# Side-chain changes in a minibinder against a ferritin-like domain-containing protein

The target was a ferritin-like domain-containing protein.

Target sequence: MWKFLAHAESYAIDLMWDIVARFMPLNLPRAFYDDWVRIAGEEADHFNSWAHRLTELGSFYGDLTGHEGLWDAAYETRDNILARLAVVHLVHEARGLDVFPNAVQRFKKASDEVSLTIIHKNYREETTHVGAGVRWFRYVCERDGEDAIGKFHEIVPQYYKGTLKPPFNTEARDKAGMLEEWYLPLSIDNATMKGAETTKAVSVDEAAAAISNMKLESSPS

Starting binder sequence: MYKDKRLREILAKGVTEEVLKEIIEEGLRKAKEYKKKGMLDELLEYIKEHAPAYLEVKDKLREMQ

Predicted complex (target, then binder):
Amino acid sequence: MWKFLAHAESYAIDLMWDIVARFMPLNLPRAFYDDWVRIAGEEADHFNSWAHRLTELGSFYGDLTGHEGLWDAAYETRDNILARLAVVHLVHEARGLDVFPNAVQRFKKASDEVSLTIIHKNYREETTHVGAGVRWFRYVCERDGEDAIGKFHEIVPQYYKGTLKPPFNTEARDKAGMLEEWYLPLSIDNATMKGAETTKAVSVDEAAAAISNMKLESSPS
Amino acid sequence: MYKDKRLREILAKGVTEEVLKEIIEEGLRKAKEYKKKGMLDELLEYIKEHAPAYLEVKDKLREMQ
Repeated sequence: MWKFLAHAESYAIDLMWDIVARFMPLNLPRAFYDDWVRIAGEEADHFNSWAHRLTELGSFYGDLTGHEGLWDAAYETRDNILARLAVVHLVHEARGLDVFPNAVQRFKKASDEVSLTIIHKNYREETTHVGAGVRWFRYVCERDGEDAIGKFHEIVPQYYKGTLKPPFNTEARDKAGMLEEWYLPLSIDNATMKGAETTKAVSVDEAAAAISNMKLESSPS
Repeated sequence: MYKDKRLREILAKGVTEEVLKEIIEEGLRKAKEYKKKGMLDELLEYIKEHAPAYLEVKDKLREMQ
């Protein structure tokens, strides 16, 4: 139990603490720090809820094979706040929203009302995490005199290997302020020839989201 | 060096994954405490000291790999 908590706390909290730490010299408004500290606390609570639920179901968190891709993405964007926000807090975080409908259906089929209560709360909170990414990406672009959506289209291909893959959770992305014009031009349906990156990024994103919000989903299949 | 005594005590233990975890946990504990007390300016000042310490340990660990 404690090992599971420590791992997930380090995983989710580390990313939020990392953005605060790396970009402290930019002297962003207090609300920037408040948002990421809040999100770190919510991610820790999400993990604690799932770690407890796994124990009730006679399972263990710890059999998940985490990929280091998110840590590498955070490091590789360490000198560019727009790249950090675009890749980690928009592309990867919004991918986490895309898996929630499937997870909800699995719990409904199992008649698991306790897990449904947990996932609906976590889903609502995770939507606001993407919202923070959108808000701060727009803020920095406006300060720099850049068009936010155009800048997102420019930066994502520079720092993210691969294309964005459907299905997209349009409802949750819209609530977060990430309308289709952000991500559809970068998707596999809009990319000409996108190479062979379809499996790597999706698996990492799904595992990361499951660790943050629902640990059973990445156990396999 | 760092003004926060607890942070200095943690950093004195060296550059390890356990120290990195302790820095993160202490930061969350302080953030929760300051938020509960409505001391948001103090929280920001704490973060301005705590975050560089976190980053120093994290980047050193990455280099030691």

Nothing was measured in a laboratory: every structure and every outcome below is a computed prediction.

## Trial 1: Y54F+L55R+D59L

In helix 3 of the starting binder, the initial baseline, Y54 hydrogen-bonded to target D14, L55 lay against target A21 and R22, and D59 formed a salt bridge with R22. Y54F+L55R+D59L was a large predicted regression from the baseline and was dropped. No reliable pose emerged. The loss of both a hydroxyl and an acid may have contributed, as may a new positive charge beside R22.

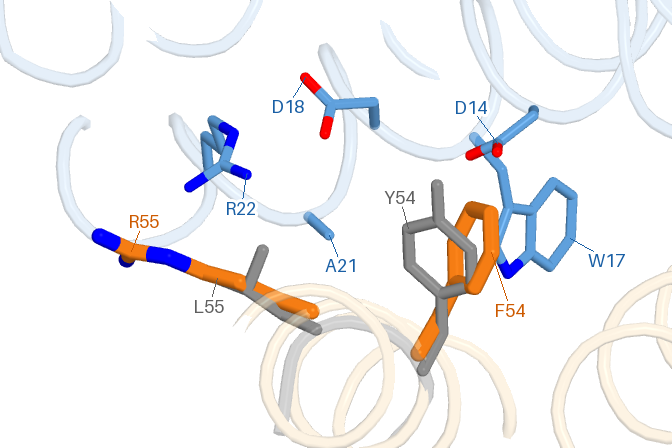
Y54F and L55R overlaid on the earlier pose near target D14, W17 and R22, with old side chains gray, new ones orange and target residues blue. Throughout, dashed lines are the polar contacts of just the one model drawn; the text counts only contacts that most of the models share.

## Trial 2: D41K

Binder D41, in helix 3, formed a salt bridge with target R30. In this binder, D41K sharply reduced predicted binding and was discarded. The variant could not be placed with confidence, but reversing the charge probably turned attraction to R30 into repulsion.

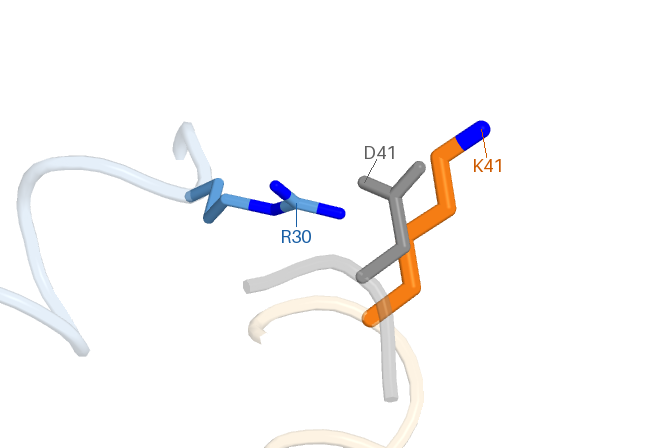
D41K beside target R30.

## Trial 3: D41L+L44M+A51Y

Along binder helix 3, D41 paired with target R30, L44 rested on target R30 and Y33, and A51 touched target A21. Modeling suggested that D41L+L44M+A51Y loosened binding, so the baseline stood. The pose was uncertain. Leucine cannot form the salt bridge, and tyrosine may have crowded a spot suited to alanine, although these effects were not separated.

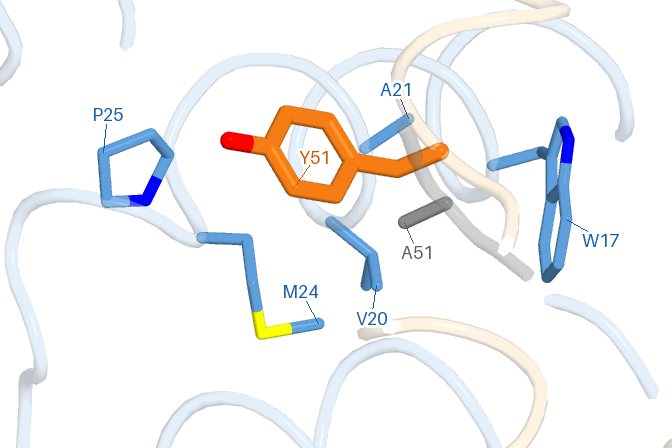
A51Y among target W17, V20, A21 and M24.

## Trial 4: Y54F

Binder Y54 hydrogen-bonded to the backbone and side chain of target D14 and also lay against W17, D18 and A21. Y54F alone was a predicted step back from the baseline and was not kept. No dependable contacts could be read. Because phenylalanine differs only in lacking the hydroxyl, the hydrogen bonds were the likely loss.

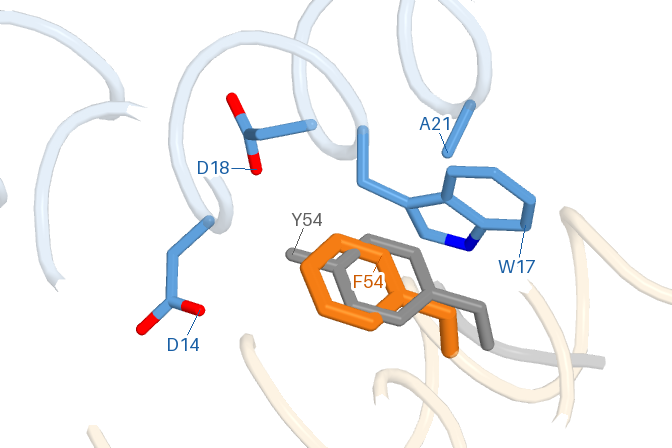
Y54F with target D14, W17, D18 and A21.

## Trial 5: I47Y+A51E+Y54F

In binder helix 3, I47 grazed target W17, V20, M24 and V37, while A51 met target A21 and Y54 bonded to target D14. I47Y+A51E+Y54F greatly reduced computed binding and was rejected. The binder's placement was unresolved. The drop exceeded that of Y54F alone, suggesting a further cost from bulk at 47, charge at 51, or both, on this largely nonpolar surface.

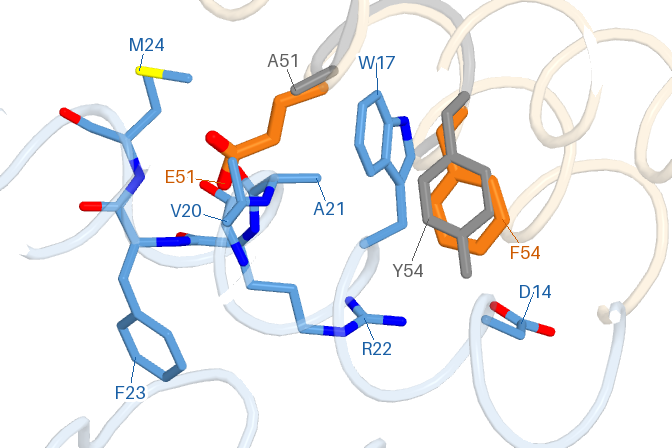
Y54F and A51E superimposed on the earlier pose near target D14, W17, A21 and M24.

## Trial 6: K21E+A31L+L44M

In binder helix 2, K21 touched target A6 and A31 brushed target V37; in helix 3, L44 contacted target R30 and Y33. The prediction indicated that K21E+A31L+L44M loosened binding, and the baseline was retained. With no trustworthy pose, the effect of the charge reversal could not be distinguished from those of the two nonpolar replacements.

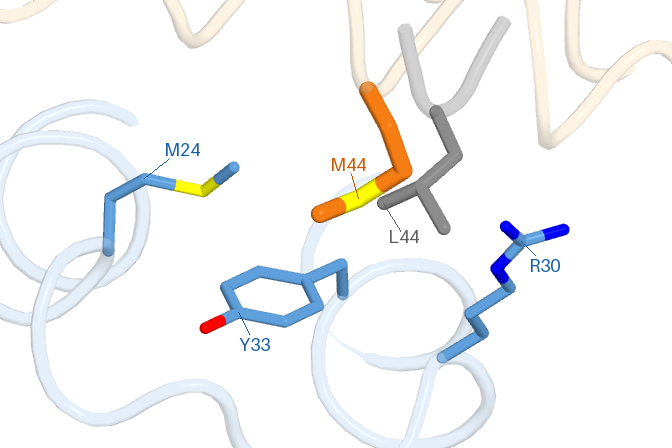
L44M near target M24, R30 and Y33.

## Trial 7: D59R

Binder D59, late in helix 3, was salt-bridged to target R22. D59R was a large computed regression from the baseline and was set aside. Although the geometry was uncertain, two arginines facing each other would be expected to repel, much like the positive pair created by D41K.

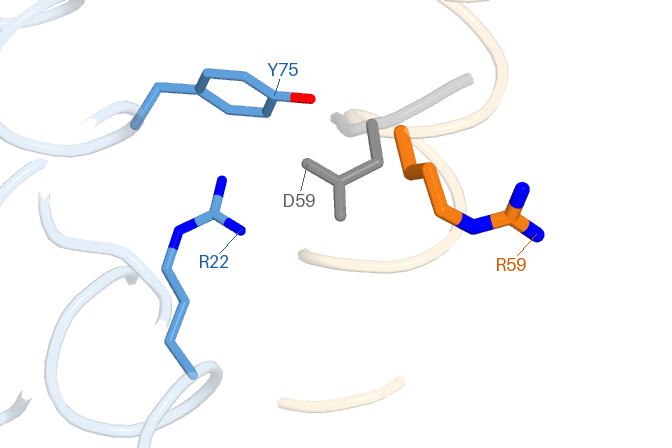
D59R laid onto the earlier pose beside target R22 and Y75.

## Trial 8: I24K

Binder I24, in helix 2, sat against target I13 and D14. I24K reduced predicted binding and was not adopted. No clear binding arrangement appeared. Lysine could in principle pair with D14, but the result suggested that compact nonpolar contact with I13 mattered more.

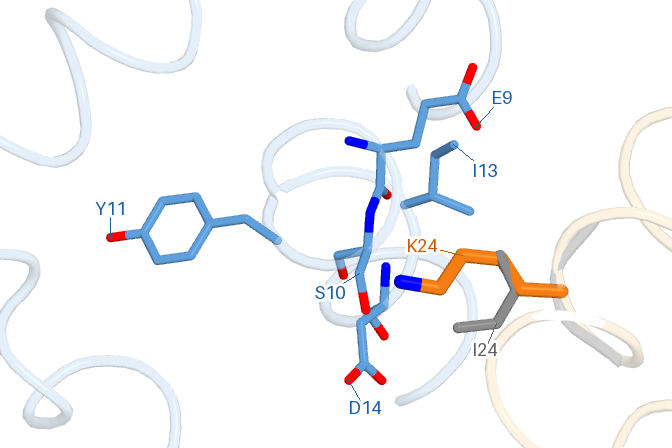
I24K overlaid on the earlier pose near target S10, I13 and D14.

## Trial 9: L28F+H50T+L55W

L28, in binder helix 2, contacted target I13 and A40. In helix 3, H50 lay against and hydrogen-bonded to target W17, and L55 covered target A21 and R22. Modeling suggested that L28F+H50T+L55W loosened binding considerably, leaving the baseline in place. The complex was poorly defined. The new aromatic rings may have been too bulky, or threonine too short to cover W17.

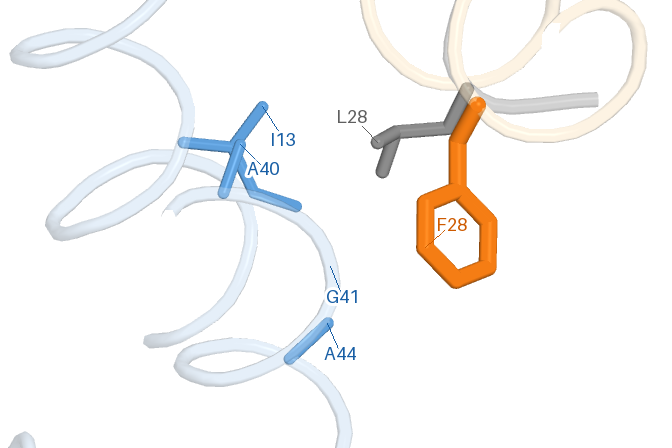
L28F placed on the earlier pose among target I13, A40, G41 and A44.

## Trial 10: Y54V

The ring of binder Y54 spanned target D14, W17, D18 and A21, with its hydroxyl bonded to D14. Y54V was a steep predicted decline from the baseline and was dropped. No reliable pose was obtained. Valine fared worse than phenylalanine had, implying that the ring contributed in addition to the hydroxyl.

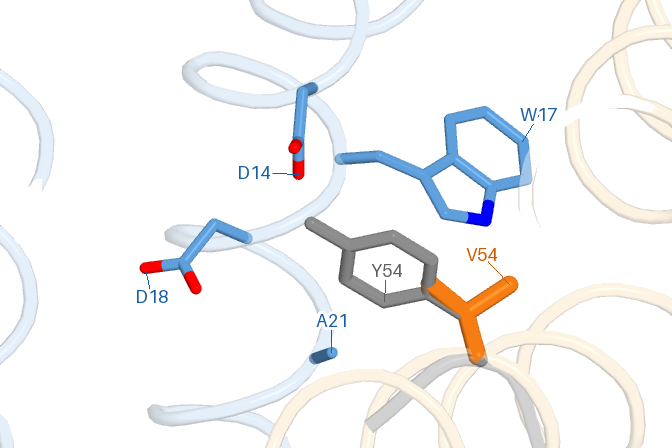
Y54V superimposed on the earlier pose with target D14, W17, D18 and A21.

## Trial 11: A31I

Binder A31, in helix 2, made only glancing contact with target V37. In this binder, A31I reduced modeled binding and was rejected. The new contacts were uncertain. There may have been little room for a larger side chain, which would also fit the decline of the combination containing A31L.

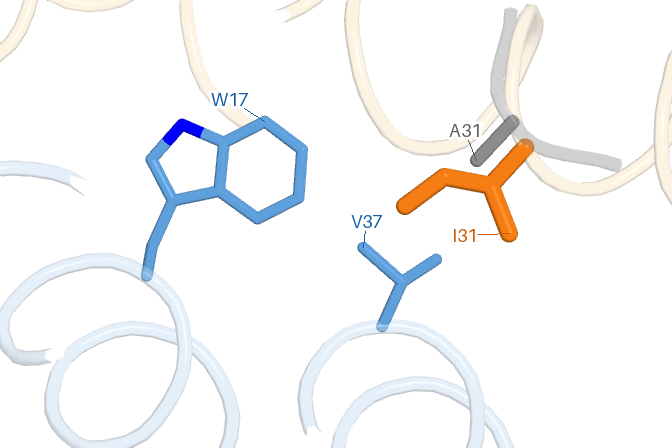
A31I laid onto the earlier pose near target W17 and V37.

## Trial 12: K58F

Binder K58, in helix 3, formed salt bridges with target D14 and D18 while lying near the positive charge of target R22. The prediction suggested that K58F loosened binding, so lysine stayed. The variant had no well-defined placement. Losing the acidic partners probably cost more than any relief from repulsion by R22.

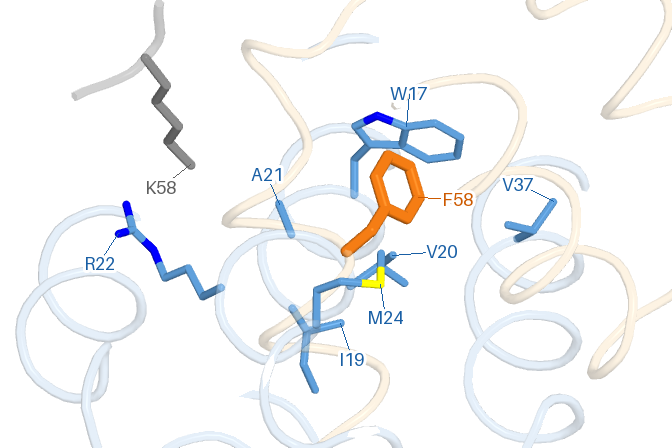
K58F overlaid on the earlier pose with target W17, A21 and R22.

## Trial 13: L28N

Binder L28 made nonpolar contact with target I13 and A40 from helix 2. L28N was a predicted improvement and became the new baseline. N28 hydrogen-bonded to target W17, and binder I47 settled against target V37. Tryptophan is mostly nonpolar, but its ring NH can donate a hydrogen bond, and a small amide probably suited that group better than leucine did.

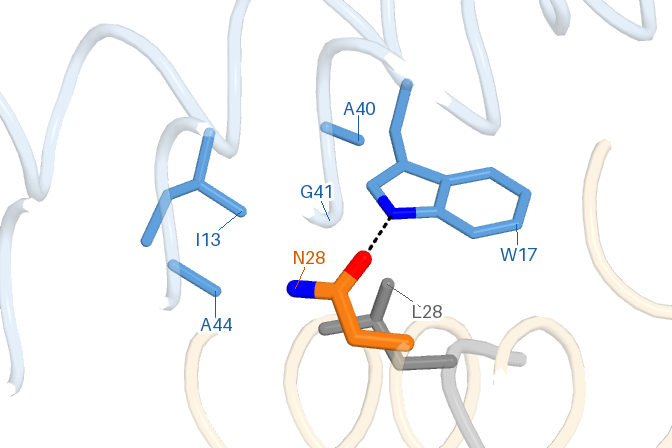
L28N among target I13, W17 and A40.

## Trial 14: L44Q+I47A+R62N

In helix 3 of the new baseline, L44 touched target Y33, I47 touched target V37, and R62 lay on target Y75. L44Q+I47A+R62N strongly reduced predicted binding and was discarded. The binder could not be positioned reliably. Each replacement was shorter or more polar, so lost packing was a plausible cause, though no single change could be blamed.

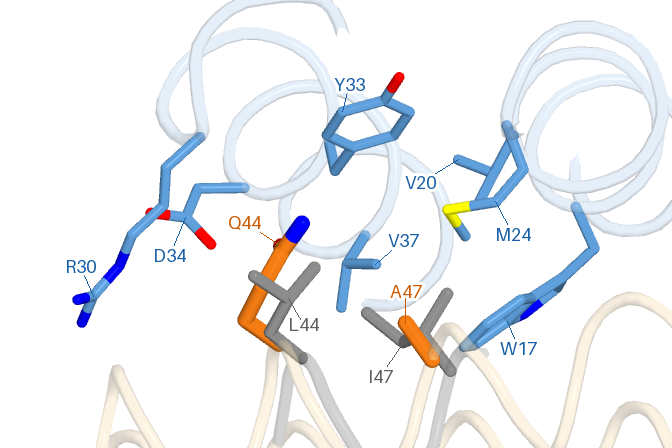
I47A and L44Q near target M24, R30, Y33 and V37.

## Trial 15: K35A

Binder K35, in helix 2, only skimmed target D34 and R38. The modeled complex suggested that K35A loosened binding relative to the baseline, and it was not kept. A35 grazed target V37, and the binder shifted. Binder K32, L43 and I47 gained contact with target I13, V37 and A21, respectively, while binder I24, I47 and H50 lost their packing against target I13, V37 and W17. The peripheral lysine may therefore have helped set the binder's orientation.

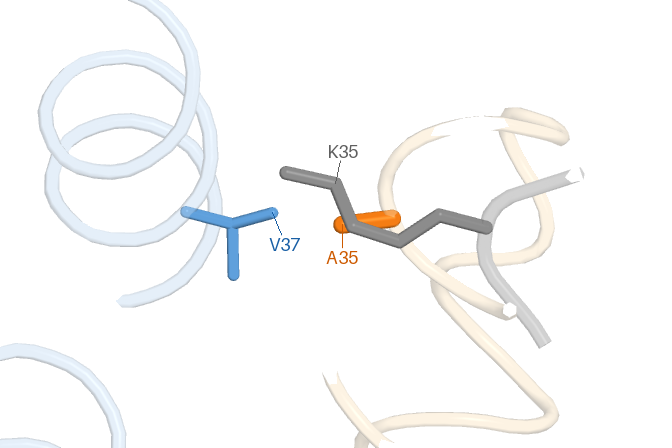
K35A near target V37, with the old binder laid onto the new pose.

## Trial 16: I24M

Binder I24 still rested against target I13 and D14. I24M was a computed regression from the baseline and was dropped. M24 kept the contact with D14 but lost I13, and binder Y54 no longer lay against target A21. Like lysine before it, the long, unbranched methionine apparently fitted this spot less well than a compact, branched residue.

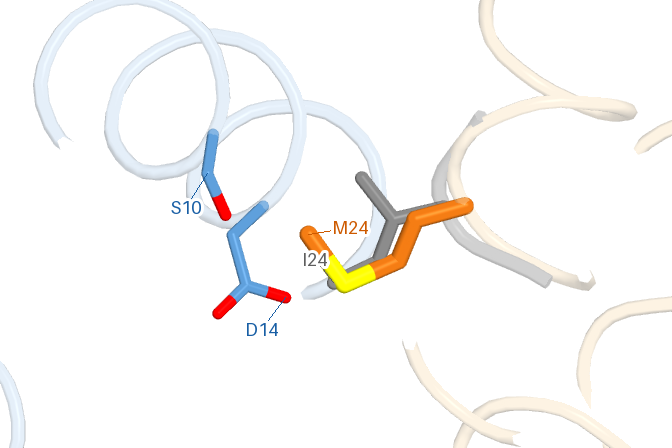
I24M beside target S10 and D14, with the old binder superimposed on the new pose.

## Trial 17: D59E

Binder D59 remained paired with target R22. In this binder, D59E greatly boosted predicted binding and joined L28N in the baseline. E59 preserved the salt bridge, while binder N28, I47 and A51 gained contact with target A40, Y33 and W17, respectively. The extra methylene of glutamate may have let the charges pair while the helices seated more closely.

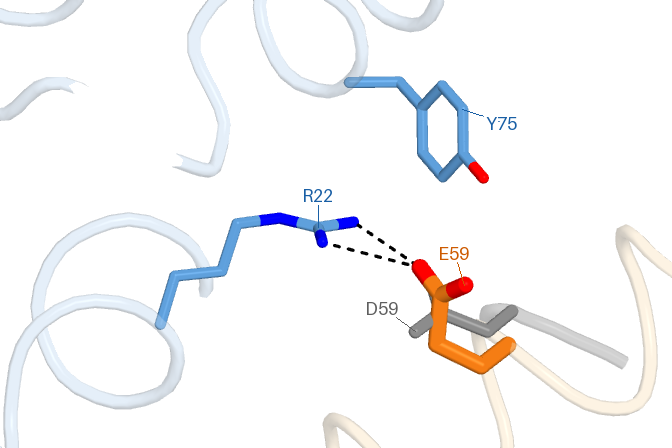
D59E with target R22 and Y75.

## Trial 18: I24V+L44W+H50F

Binder I24 contacted target I13 and D14, L44 lay on target R30 and Y33, and H50 rested on target W17. The modeled complex suggested that I24V+L44W+H50F tightened binding, and all three changes were carried forward. V24 and F50 kept the same partners, while W44 also reached target M24. New hydrogen bonds linked the backbone at binder L40 to target R30 and binder Y54 to target D18. Binder N28 and I47 lost their packing against target A40 and Y33, and binder K32 lost a salt bridge with target D45. Broader aromatic coverage may have outweighed these losses, but none of the changes was tested alone.

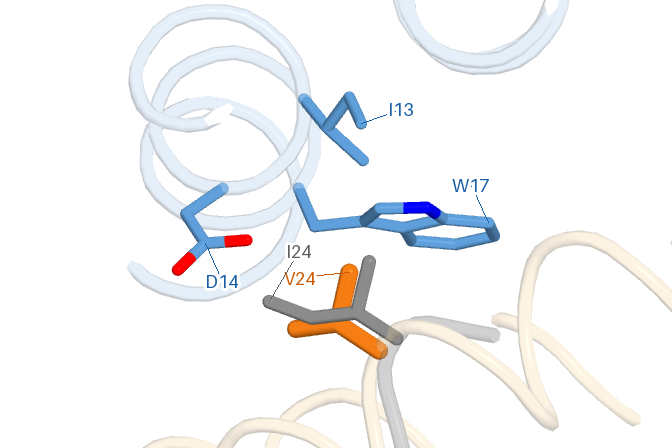
I24V near target I13, D14 and W17.

## The resulting design and the target's preferences

The best design carried I24V+L28N+L44W+H50F+D59E. It was predicted to bind far better than the starting binder, with a confidently modeled interface.

Final binder sequence: MYKDKRLREILAKGVTEEVLKEIVEEGNRKAKEYKKKGMLDELWEYIKEFAPAYLEVKEKLREMQ

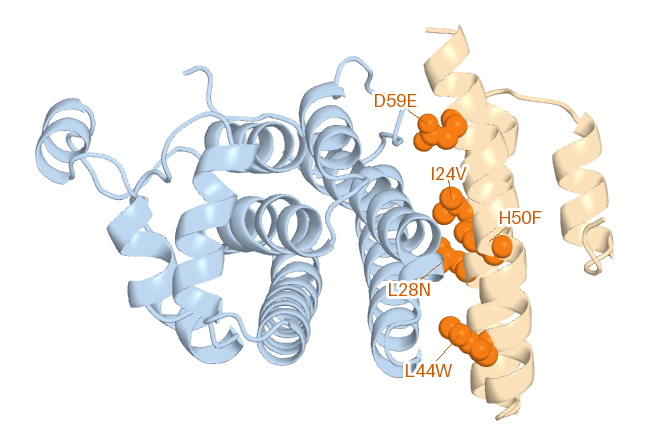
The whole final complex, with the target pale blue, the binder pale orange and side chains that differ from the start as orange spheres.

The predictions favored a binder whose helix 3 presented acids to two target arginines: aspartate at 41 for R30, and glutamate rather than aspartate at 59 for R22. Single changes also supported tyrosine at binder position 54, for both ring and hydroxyl, and lysine at 58, although both were tested before their contacts altered; in the final model Y54 bonded to target D18 and K58 lay on target W71. In binder helix 2, the preferences were asparagine at 28 for target W17 and a compact, branched nonpolar residue at 24 for target I13. Aromatic residues at binder positions 44 and 50 were favored only as part of a combination.

On the binder, the predictions argued against positive charge at 41 or 59, long unbranched side chains at 24, added bulk at 31, and trimming either Y54 or the peripheral K35.